A phenylalanine sits among the strands of this site on YigI, the medium/long-chain acyl-CoA thioesterase from Bordetella, near a loop that carries an arginine and a lysine. The binder is a helical miniprotein of 73 residues. All structures and all shifts in binding described here are computed, and none has been checked by experiment.

Target sequence: MSRFEDNPFLHSLGATIESWGDGRVVIRMALQPSHLNRQGALQGGVVSALLDAACGYAGINPDHAERSNSVTISLAINFIGSVKSGYVLATGTVTGSGRKIYFSQATVTDPDGRVLASAQGSFKYGSPRVNTETPSD

Starting binder: SNEEDEADKAEIAQLIGFMREAVRKIHASDGAERANYVNMLAVFVSTFTKIAAELGDEESLGDLRQVVADAQQ

A model of the two together, with the target as the first chain:
Amino acid sequence: MSRFEDNPFLHSLGATIESWGDGRVVIRMALQPSHLNRQGALQGGVVSALLDAACGYAGINPDHAERSNSVTISLAINFIGSVKSGYVLATGTVTGSGRKIYFSQATVTDPDGRVLASAQGSFKYGSPRVNTETPSD
Amino acid sequence: SNEEDEADKAEIAQLIGFMREAVRKIHASDGAERANYVNMLAVFVSTFTKIAAELGDEESLGDLRQVVADAQQ
């Protein structure tokens, strides 16, 4: 499992990457008191953040020159169930990819595999990293 | 770039046919399956409406509005 060292928000939630590659990502997060709403259930905003991350990370590759980064264009979420303790998995999968844009779907599930929420999303690849050849040349 | 803009416009025009298939899937399904197709269409339309508007592509904006209208029938 990998920590989100380059994503301070997801790192602060205690989220980790369980698996990542080939158009798929699995993100794990153990529930903490700061994640819960007034009724002691996982807050919908946190679920939304995990769905966004799962959709987005599914389509990027940190070692790829042109597809190492993306930004969210649109995200549509269905909230289905709730959870109060344990951990959740957010599983994202690329469902279609074009030249500059990709589409993903994701689910958040409890440890028993019960689906708590689902999402469809679209993302734009970031600009290729500008070559920072030494300007002093 | 202008070359990328024209490629984006061409991609929108080609995908409108795919969006009509999503409309047929919405009408042919129910429950969770329909909800997934509705969300898929909503994301497609939202995405390409933003891009077409940035490009000033009024023809694609009109086609996207027609796709939404067809889905609502």
């Amino acid at each position: 499992m990998s920590r989100f060292e380059d994503n301070p928000f997801l790192h602060s939630l205690g989220a980790t990457i369980e698996s990542w590659g080939d158009g798929r990502v699995v993100i794990r997060m153990a529930l903490q008191p700061s994640h819960l709403n007034r009724q002691g259930a996982l807050q919908g905003g946190v679920v939304s953040a995990l769905l966004d991350a799962a959709c987005g990370y599914a389509g990027i590759n940190p070692d790829h020159a042109e597809r190492s980064n993306s930004v969210t264009i649109s995200l549509a979420i269905n909230f289905i169930g709730s959870v109060k303790s344990g951990y959740v998995l957010a599983t994202g999968t690329v469902t279609g990819s074009g030249r500059k844009i990709y589409f993903s779907q994701a689910t958040v599930t409890d440890p028993d595999g019960r689906v708590l929420a689902s999402a469809q999303g679209s993302f734009k690849y970031g600009s290729p990293r500008v070559n920072t050849e030494t300007p002093s040349d | 770039s202008n070359e990328e803009d024209e490629a984006d416009k061409a991609e929108i025009a080609q995908l409108i046919g795919f969006m009509r298939e999503a409309v047929r899937k919405i009408h042919a399904s129910d429950g969770a399956e329909r909800a997934n197709y509705v969300n898929m269409l909503a994301v497609f339309v939202s995405t390409f409406t933003k891009i077409a508007a940035e490009l000033g592509d009024e023809e694609s904006l009109g086609d996207l509005r027609q796709v939404v209208a067809d889905a609502q029938q």

At the start, binder helix 2 lies across the strands, where V43, F44 and F48 meet that phenylalanine, target F103. On binder helix 1, E4 forms a salt bridge with target K100, and D8 with target R99 and K100. All edits are to the binder. Each candidate is built on and compared with the working design, meaning the best so far.

F48L replaces a helix 2 phenylalanine that rests against target F103. Predicted binding is greatly improved, and this becomes the working design. Leucine keeps that contact, while binder I51 now reaches target I101, binder N36 hydrogen-bonds to target Q120, and binder E4 touches target R99. The smaller side chain probably lets the helix settle better against the strands.

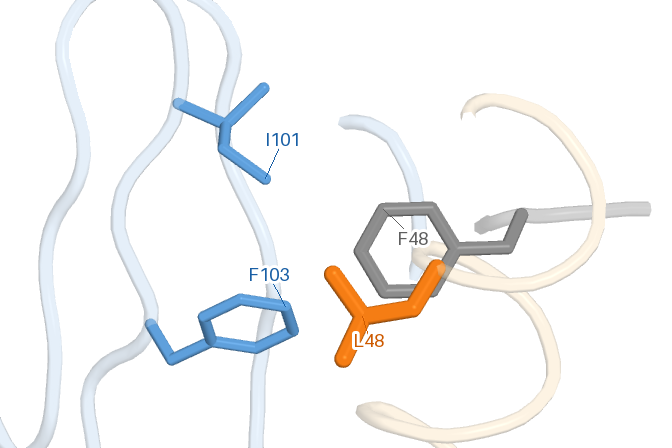
F48L beside target I101 and F103, with the old side chain gray, the new one orange and target residues blue. Dashes in these pictures mark polar contacts in a single prediction; the text follows the consensus of the predictions, so the two can differ.

E11D/F18G/L48P alters two helices. In helix 1, E11 lies against target G98 and R99 and hydrogen-bonds to the latter's backbone, and F18 grazes target T95. In helix 2, L48 touches target F103. By the model, this candidate is far less likely to bind, and it is dropped. It cannot be placed on the target with confidence. Proline and glycine both tend to destabilize helices, and aspartate has less reach than glutamate, so any of the edits could contribute.

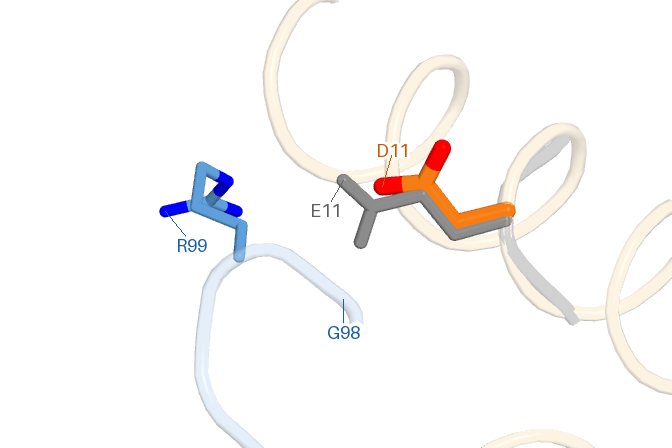
E11D near target G98 and R99, with the variant laid onto the working design's pose.

F44M puts a flexible side chain in place of the helix 2 ring that contacts target F103. Predicted binding is essentially unchanged, so F44 stays. Methionine touches the same target residue, which suggests that this hydrophobic contact does not require an aromatic ring.

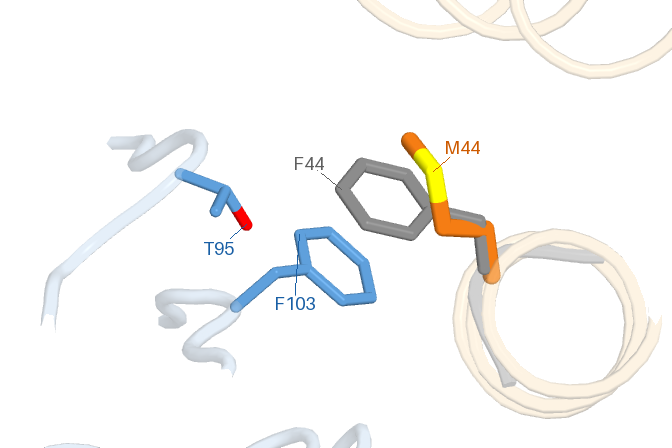
F44M with target T95 and F103.

M40Y/T47I/I51L runs along helix 2. Binder M40 contacts target Q120, binder T47 sits against target I73 and F103 and hydrogen-bonds to target S122, and binder I51 meets target I101. The candidate is expected to be a much weaker binder and is set aside. Tyrosine adds a hydrogen bond to the backbone of target T95, but I47 touches only target S74, and L51 scarcely reaches target I101. Binder N39 also loses target A76 and N78. Removing the threonine hydroxyl is a plausible cause, though that edit is not isolated.

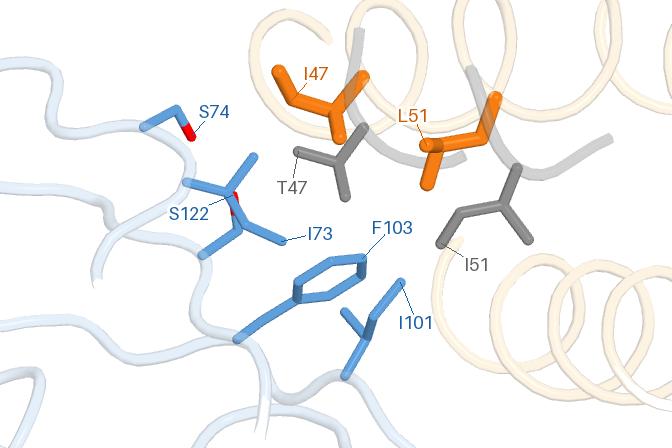
T47I and I51L with target I73, S74, I101, F103 and S122.

N39Q lengthens a helix 2 amide that lies against target A76 and Q120 and hydrogen-bonds to target N78. The result is inferior by the score and is not kept. Glutamine retains the packing but loses the hydrogen bond, perhaps because its extra methylene misplaces the amide in this setting.

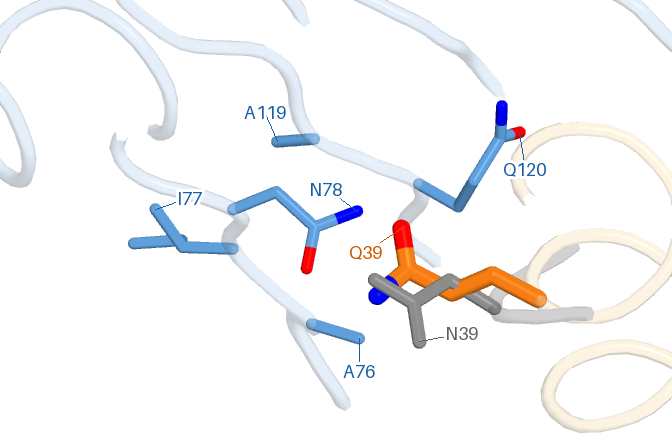
N39Q among target A76, I77, N78 and Q120.

M40N trades the helix 2 methionine resting on target Q120 for a short polar residue. Predicted binding is sharply reduced, and methionine remains. Asparagine still touches target Q120, but binder N36 loses its hydrogen bond to that residue. A side chain this short may cover the surface too poorly to hold the neighbouring turn in place.

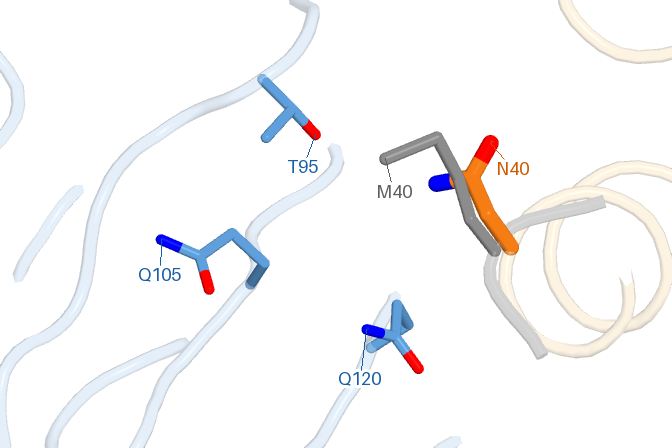
M40N with target T95, Q105 and Q120.

A35D/F44M/K50M edits helix 2, where A35 brushes target N78, F44 contacts target F103, and K50 has no lasting partner in the working design. The candidate is about as likely to bind, by the model, and is not adopted. D35 makes no stable contact, M44 keeps target F103, and M50 just reaches target I73. Binder E11 gains backbone hydrogen bonds to target K100 and I101, while binder N39 loses target A76 and N78, so gains and losses may cancel.

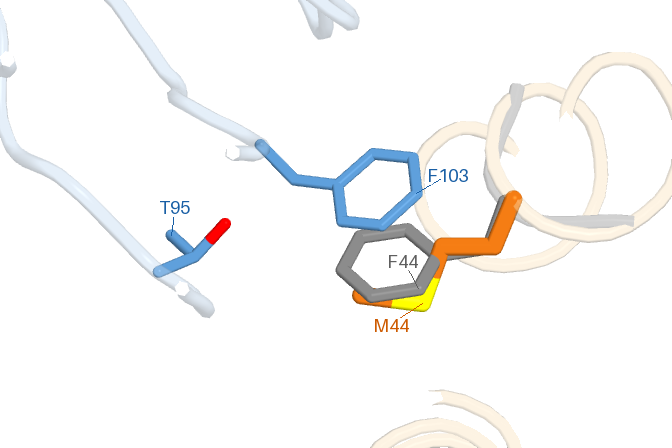
The F44M edit of this candidate, beside target T95 and F103.

K50M alone removes the charge from that helix 2 lysine, which has no persistent hold on the target. By the score the two designs are about level, and K50 stays. Methionine finds no steady partner either, so the position seems to contribute little.

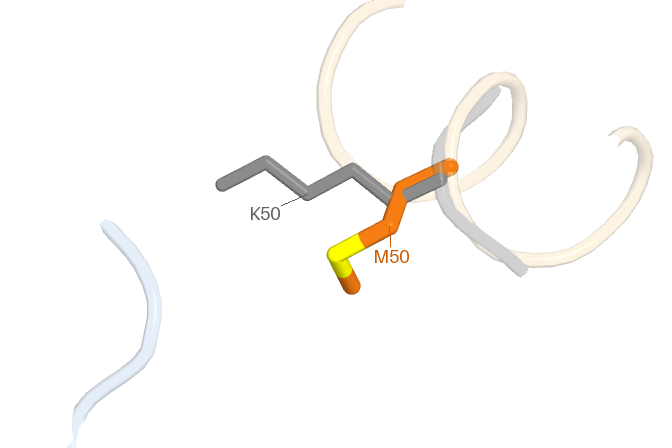
K50M, with no target residue near enough to draw.

L48I swaps the helix 2 leucine on target F103 for its isomer. A weaker binder is expected, so leucine is retained. Isoleucine makes no consistent target contact, although binder L15 now touches target F103. Shape appears to matter here: isoleucine branches next to the backbone and may not carry its bulk to where leucine fits, while the original phenylalanine may be too large.

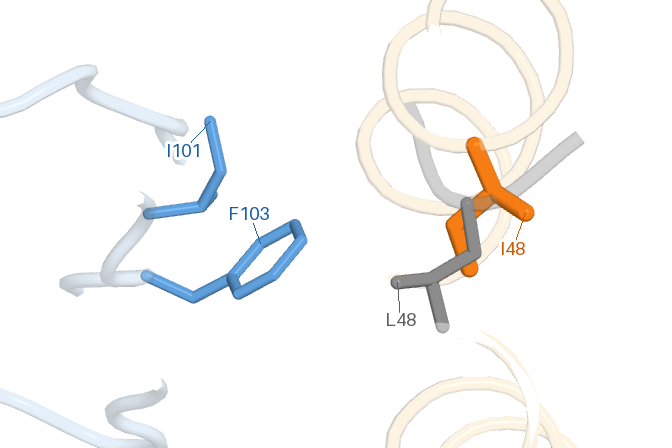
L48I beside target I101 and F103.

N39Q/F44M/I51L combines edits in helix 2. Beforehand, N39 contacts target A76, N78 and Q120, F44 rests on target F103, and I51 on target I101. Predicted binding is improved, and all three edits enter the working design. The new side chains keep those packing partners, though Q39 lacks the hydrogen bond to target N78. Target K100 gains a salt bridge from binder E4 and a backbone hydrogen bond from binder E11.

Those gains also appear with N39Q alone, which is inferior by the score, so the contacts do not explain the result. F44M alone is neutral and I51L is not isolated. The edits may work through their combined fit.

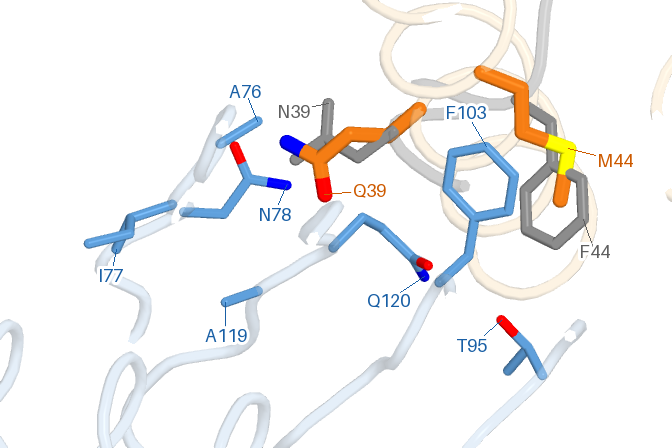
N39Q and F44M with target A76, N78, T95, F103 and Q120.

M19A trims a helix 1 methionine that has no regular contact with the target. This candidate is more likely to bind, by the model, and the edit is carried forward. Alanine does not engage the target either, and the contacts offer no explanation. An effect on how the binder's own helices pack is one possibility.

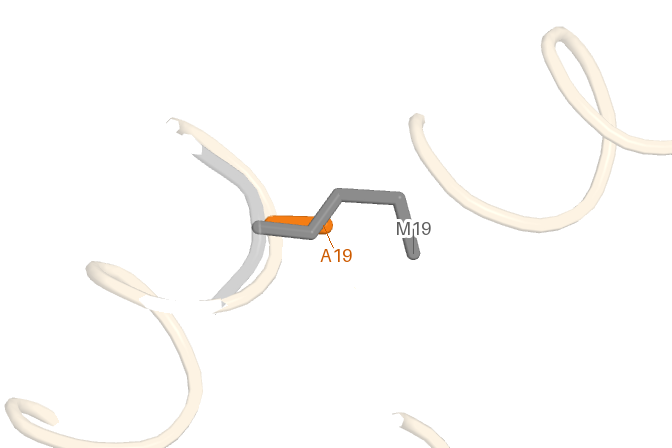
M19A, with no target residue within drawing range.

Q14E/M40Q/G62E makes an edit in each helix. Binder Q14 hydrogen-bonds to the backbone of target S97, binder M40 now lies against target T95 and Q120, and binder G62 has no steady partner. Predicted binding is about the same, and the working design stands. E14 loses the hydrogen bond, Q40 both touches and hydrogen-bonds to target Q120, and E62 stays unengaged. Glutamine is nearer to methionine in length than asparagine is, which may be why it seems tolerated.

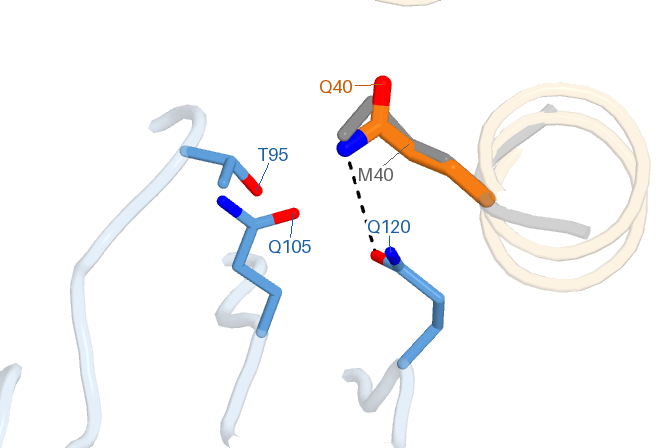
M40Q with target T95, Q105 and Q120.

N36T replaces the helix 2 asparagine that hydrogen-bonds to target Q120. The candidate is expected to bind about equally well and is not taken up. Threonine only skims target Q105 and Q120, suggesting that the hydrogen bond is dispensable here and that its loss may not account for the M40N result.

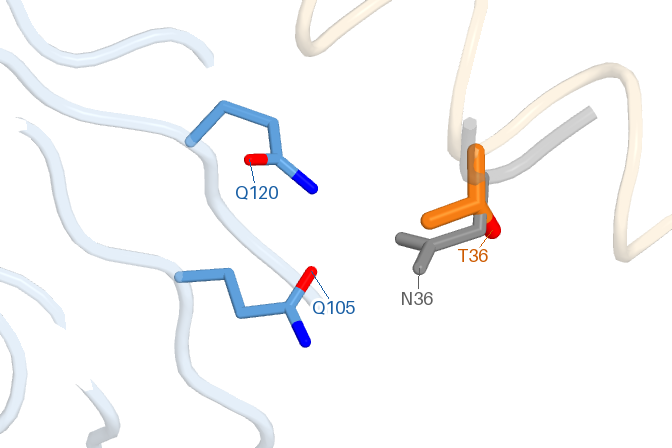
N36T near target Q105 and Q120.

E11L puts a hydrophobic residue in helix 1, where the glutamate now lies along target G98 through I101 and hydrogen-bonds to the backbone of target R99, K100 and I101. It is far inferior by the score, and E11 is kept. Leucine touches target G98 and K100, but its side chain cannot form hydrogen bonds. Binder E4 also loses its salt bridge to target K100, and binder Q14 and L15 lose target S97. The carboxylate probably anchors helix 1 by accepting bonds from the loop's backbone NH groups.

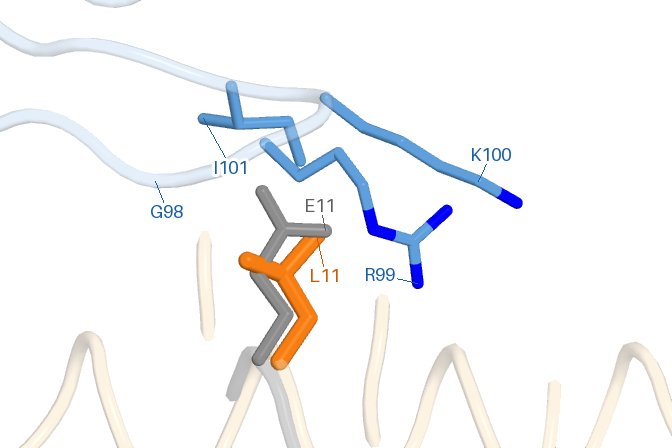
E11L against target G98, R99, K100 and I101.

A7E/M40Q/A69E changes a helix 1 alanine that grazes target R99, the helix 2 methionine on target T95 and Q120, and a helix 3 alanine without a stable contact. The model finds it roughly as likely to bind, and none of the edits is kept. E7 forms a salt bridge with target R99, and Q40 again hydrogen-bonds to target Q120 while giving up target T95. The new polar contacts may do little more than repay the cost of shedding water.

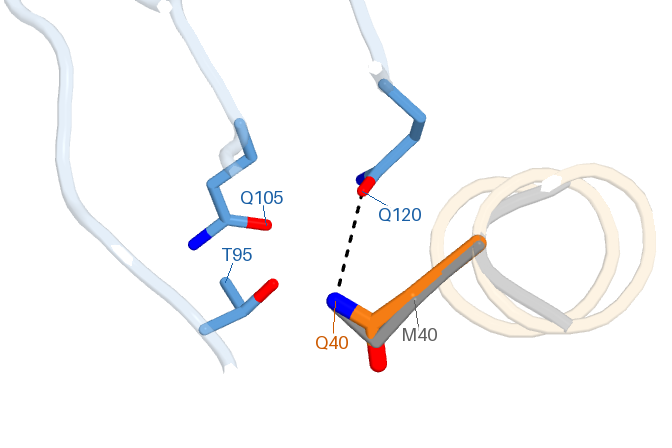
The M40Q edit of this candidate, near target T95, Q105 and Q120.

Q14S shortens the helix 1 glutamine that hydrogen-bonds to the backbone of target S97. Predicted binding holds about steady, and Q14 remains. Serine makes no lasting contact, so this backbone bond appears much less important than those of binder E11.

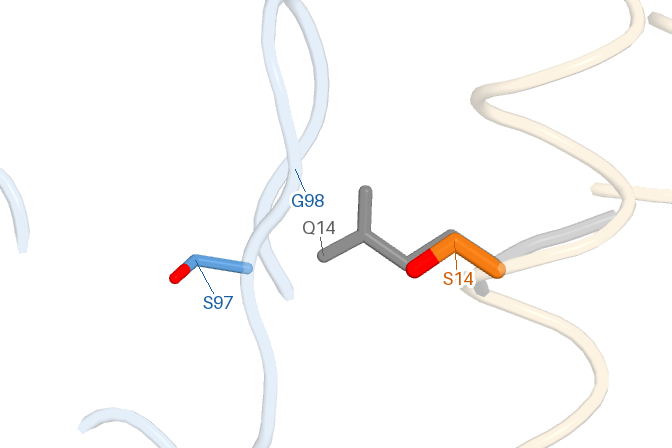
Q14S near target S97 and G98.

E4Q neutralizes a helix 1 glutamate that forms salt bridges with target R99 and K100. The candidate is comparable by the score, leaving E4 in place. Glutamine has only glancing contact with either residue. Surface salt bridges often add little because water competes for the charges, and binder D8 may also compensate.

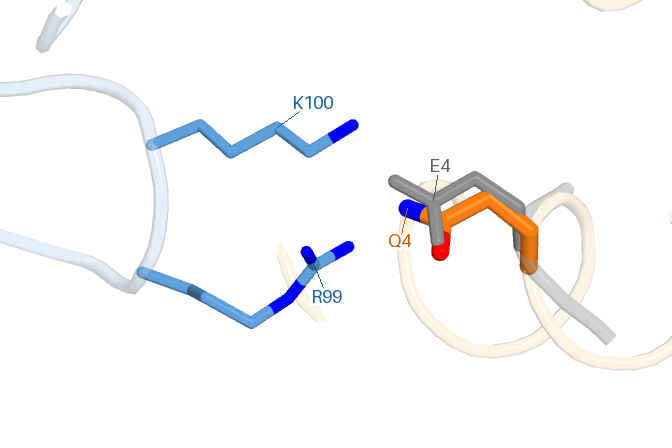
E4Q beside target R99 and K100.

D8L replaces the helix 1 aspartate that also pairs with target R99 and K100. The candidate is expected to be neither clearly stronger nor weaker, and D8 stays. Leucine has no consistent contact, and binder E4 loses its bridge to target K100, again suggesting that these charge pairs are individually minor.

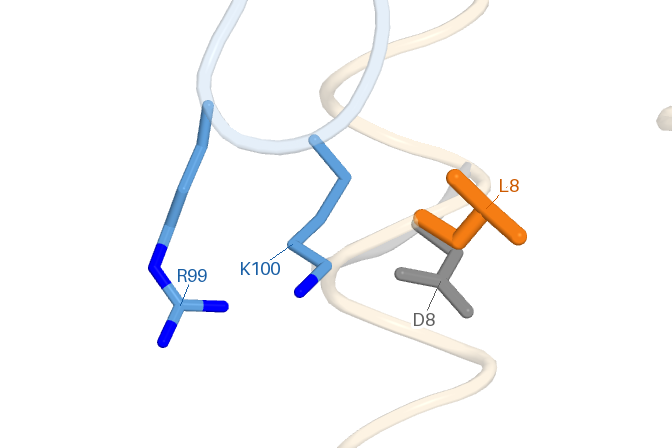
D8L beside target R99 and K100.

The best design overall carries M19A/N39Q/F44M/F48L/I51L. It is expected to be a much stronger binder than the start, and its interface is modelled with confidence.

Final binder: SNEEDEADKAEIAQLIGFAREAVRKIHASDGAERANYVQMLAVMVSTLTKLAAELGDEESLGDLRQVVADAQQ

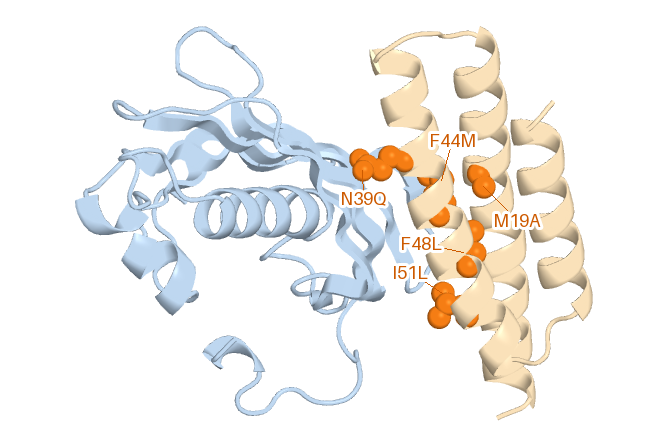
The final complex, with the target pale blue, the binder pale orange and side chains that differ from the start as orange spheres.

The predictions favor a binder that holds the target's loop by its backbone and covers target I101 and F103 with hydrophobic side chains of moderate size. The clearest preferences are glutamate at binder position 11, bonded to the backbone of target R99 through I101, and leucine at 48, against target F103. Binder L15, M44 and L51 complete that hydrophobic patch, with phenylalanine also acceptable at 44. Binder position 40 favors a long, unbranched side chain over target Q120, either methionine or, judging from combined edits, glutamine. Threonine at 47, bonded to target S122, looks worth keeping, though the evidence is indirect. Binder Q39, which does hydrogen-bond to target N78 in the final model, is favored only alongside M44 and L51. Alanine is preferred to methionine at 19 despite having no steady target contact.

The predictions argue against leucine at binder position 11, phenylalanine or isoleucine at 48, asparagine at 40, and probably proline or glycine within the contacting helices. They show little response to adding or removing individual salt bridges to target R99 and K100, or to losing the hydrogen bond of either Q14 or N36 on the binder.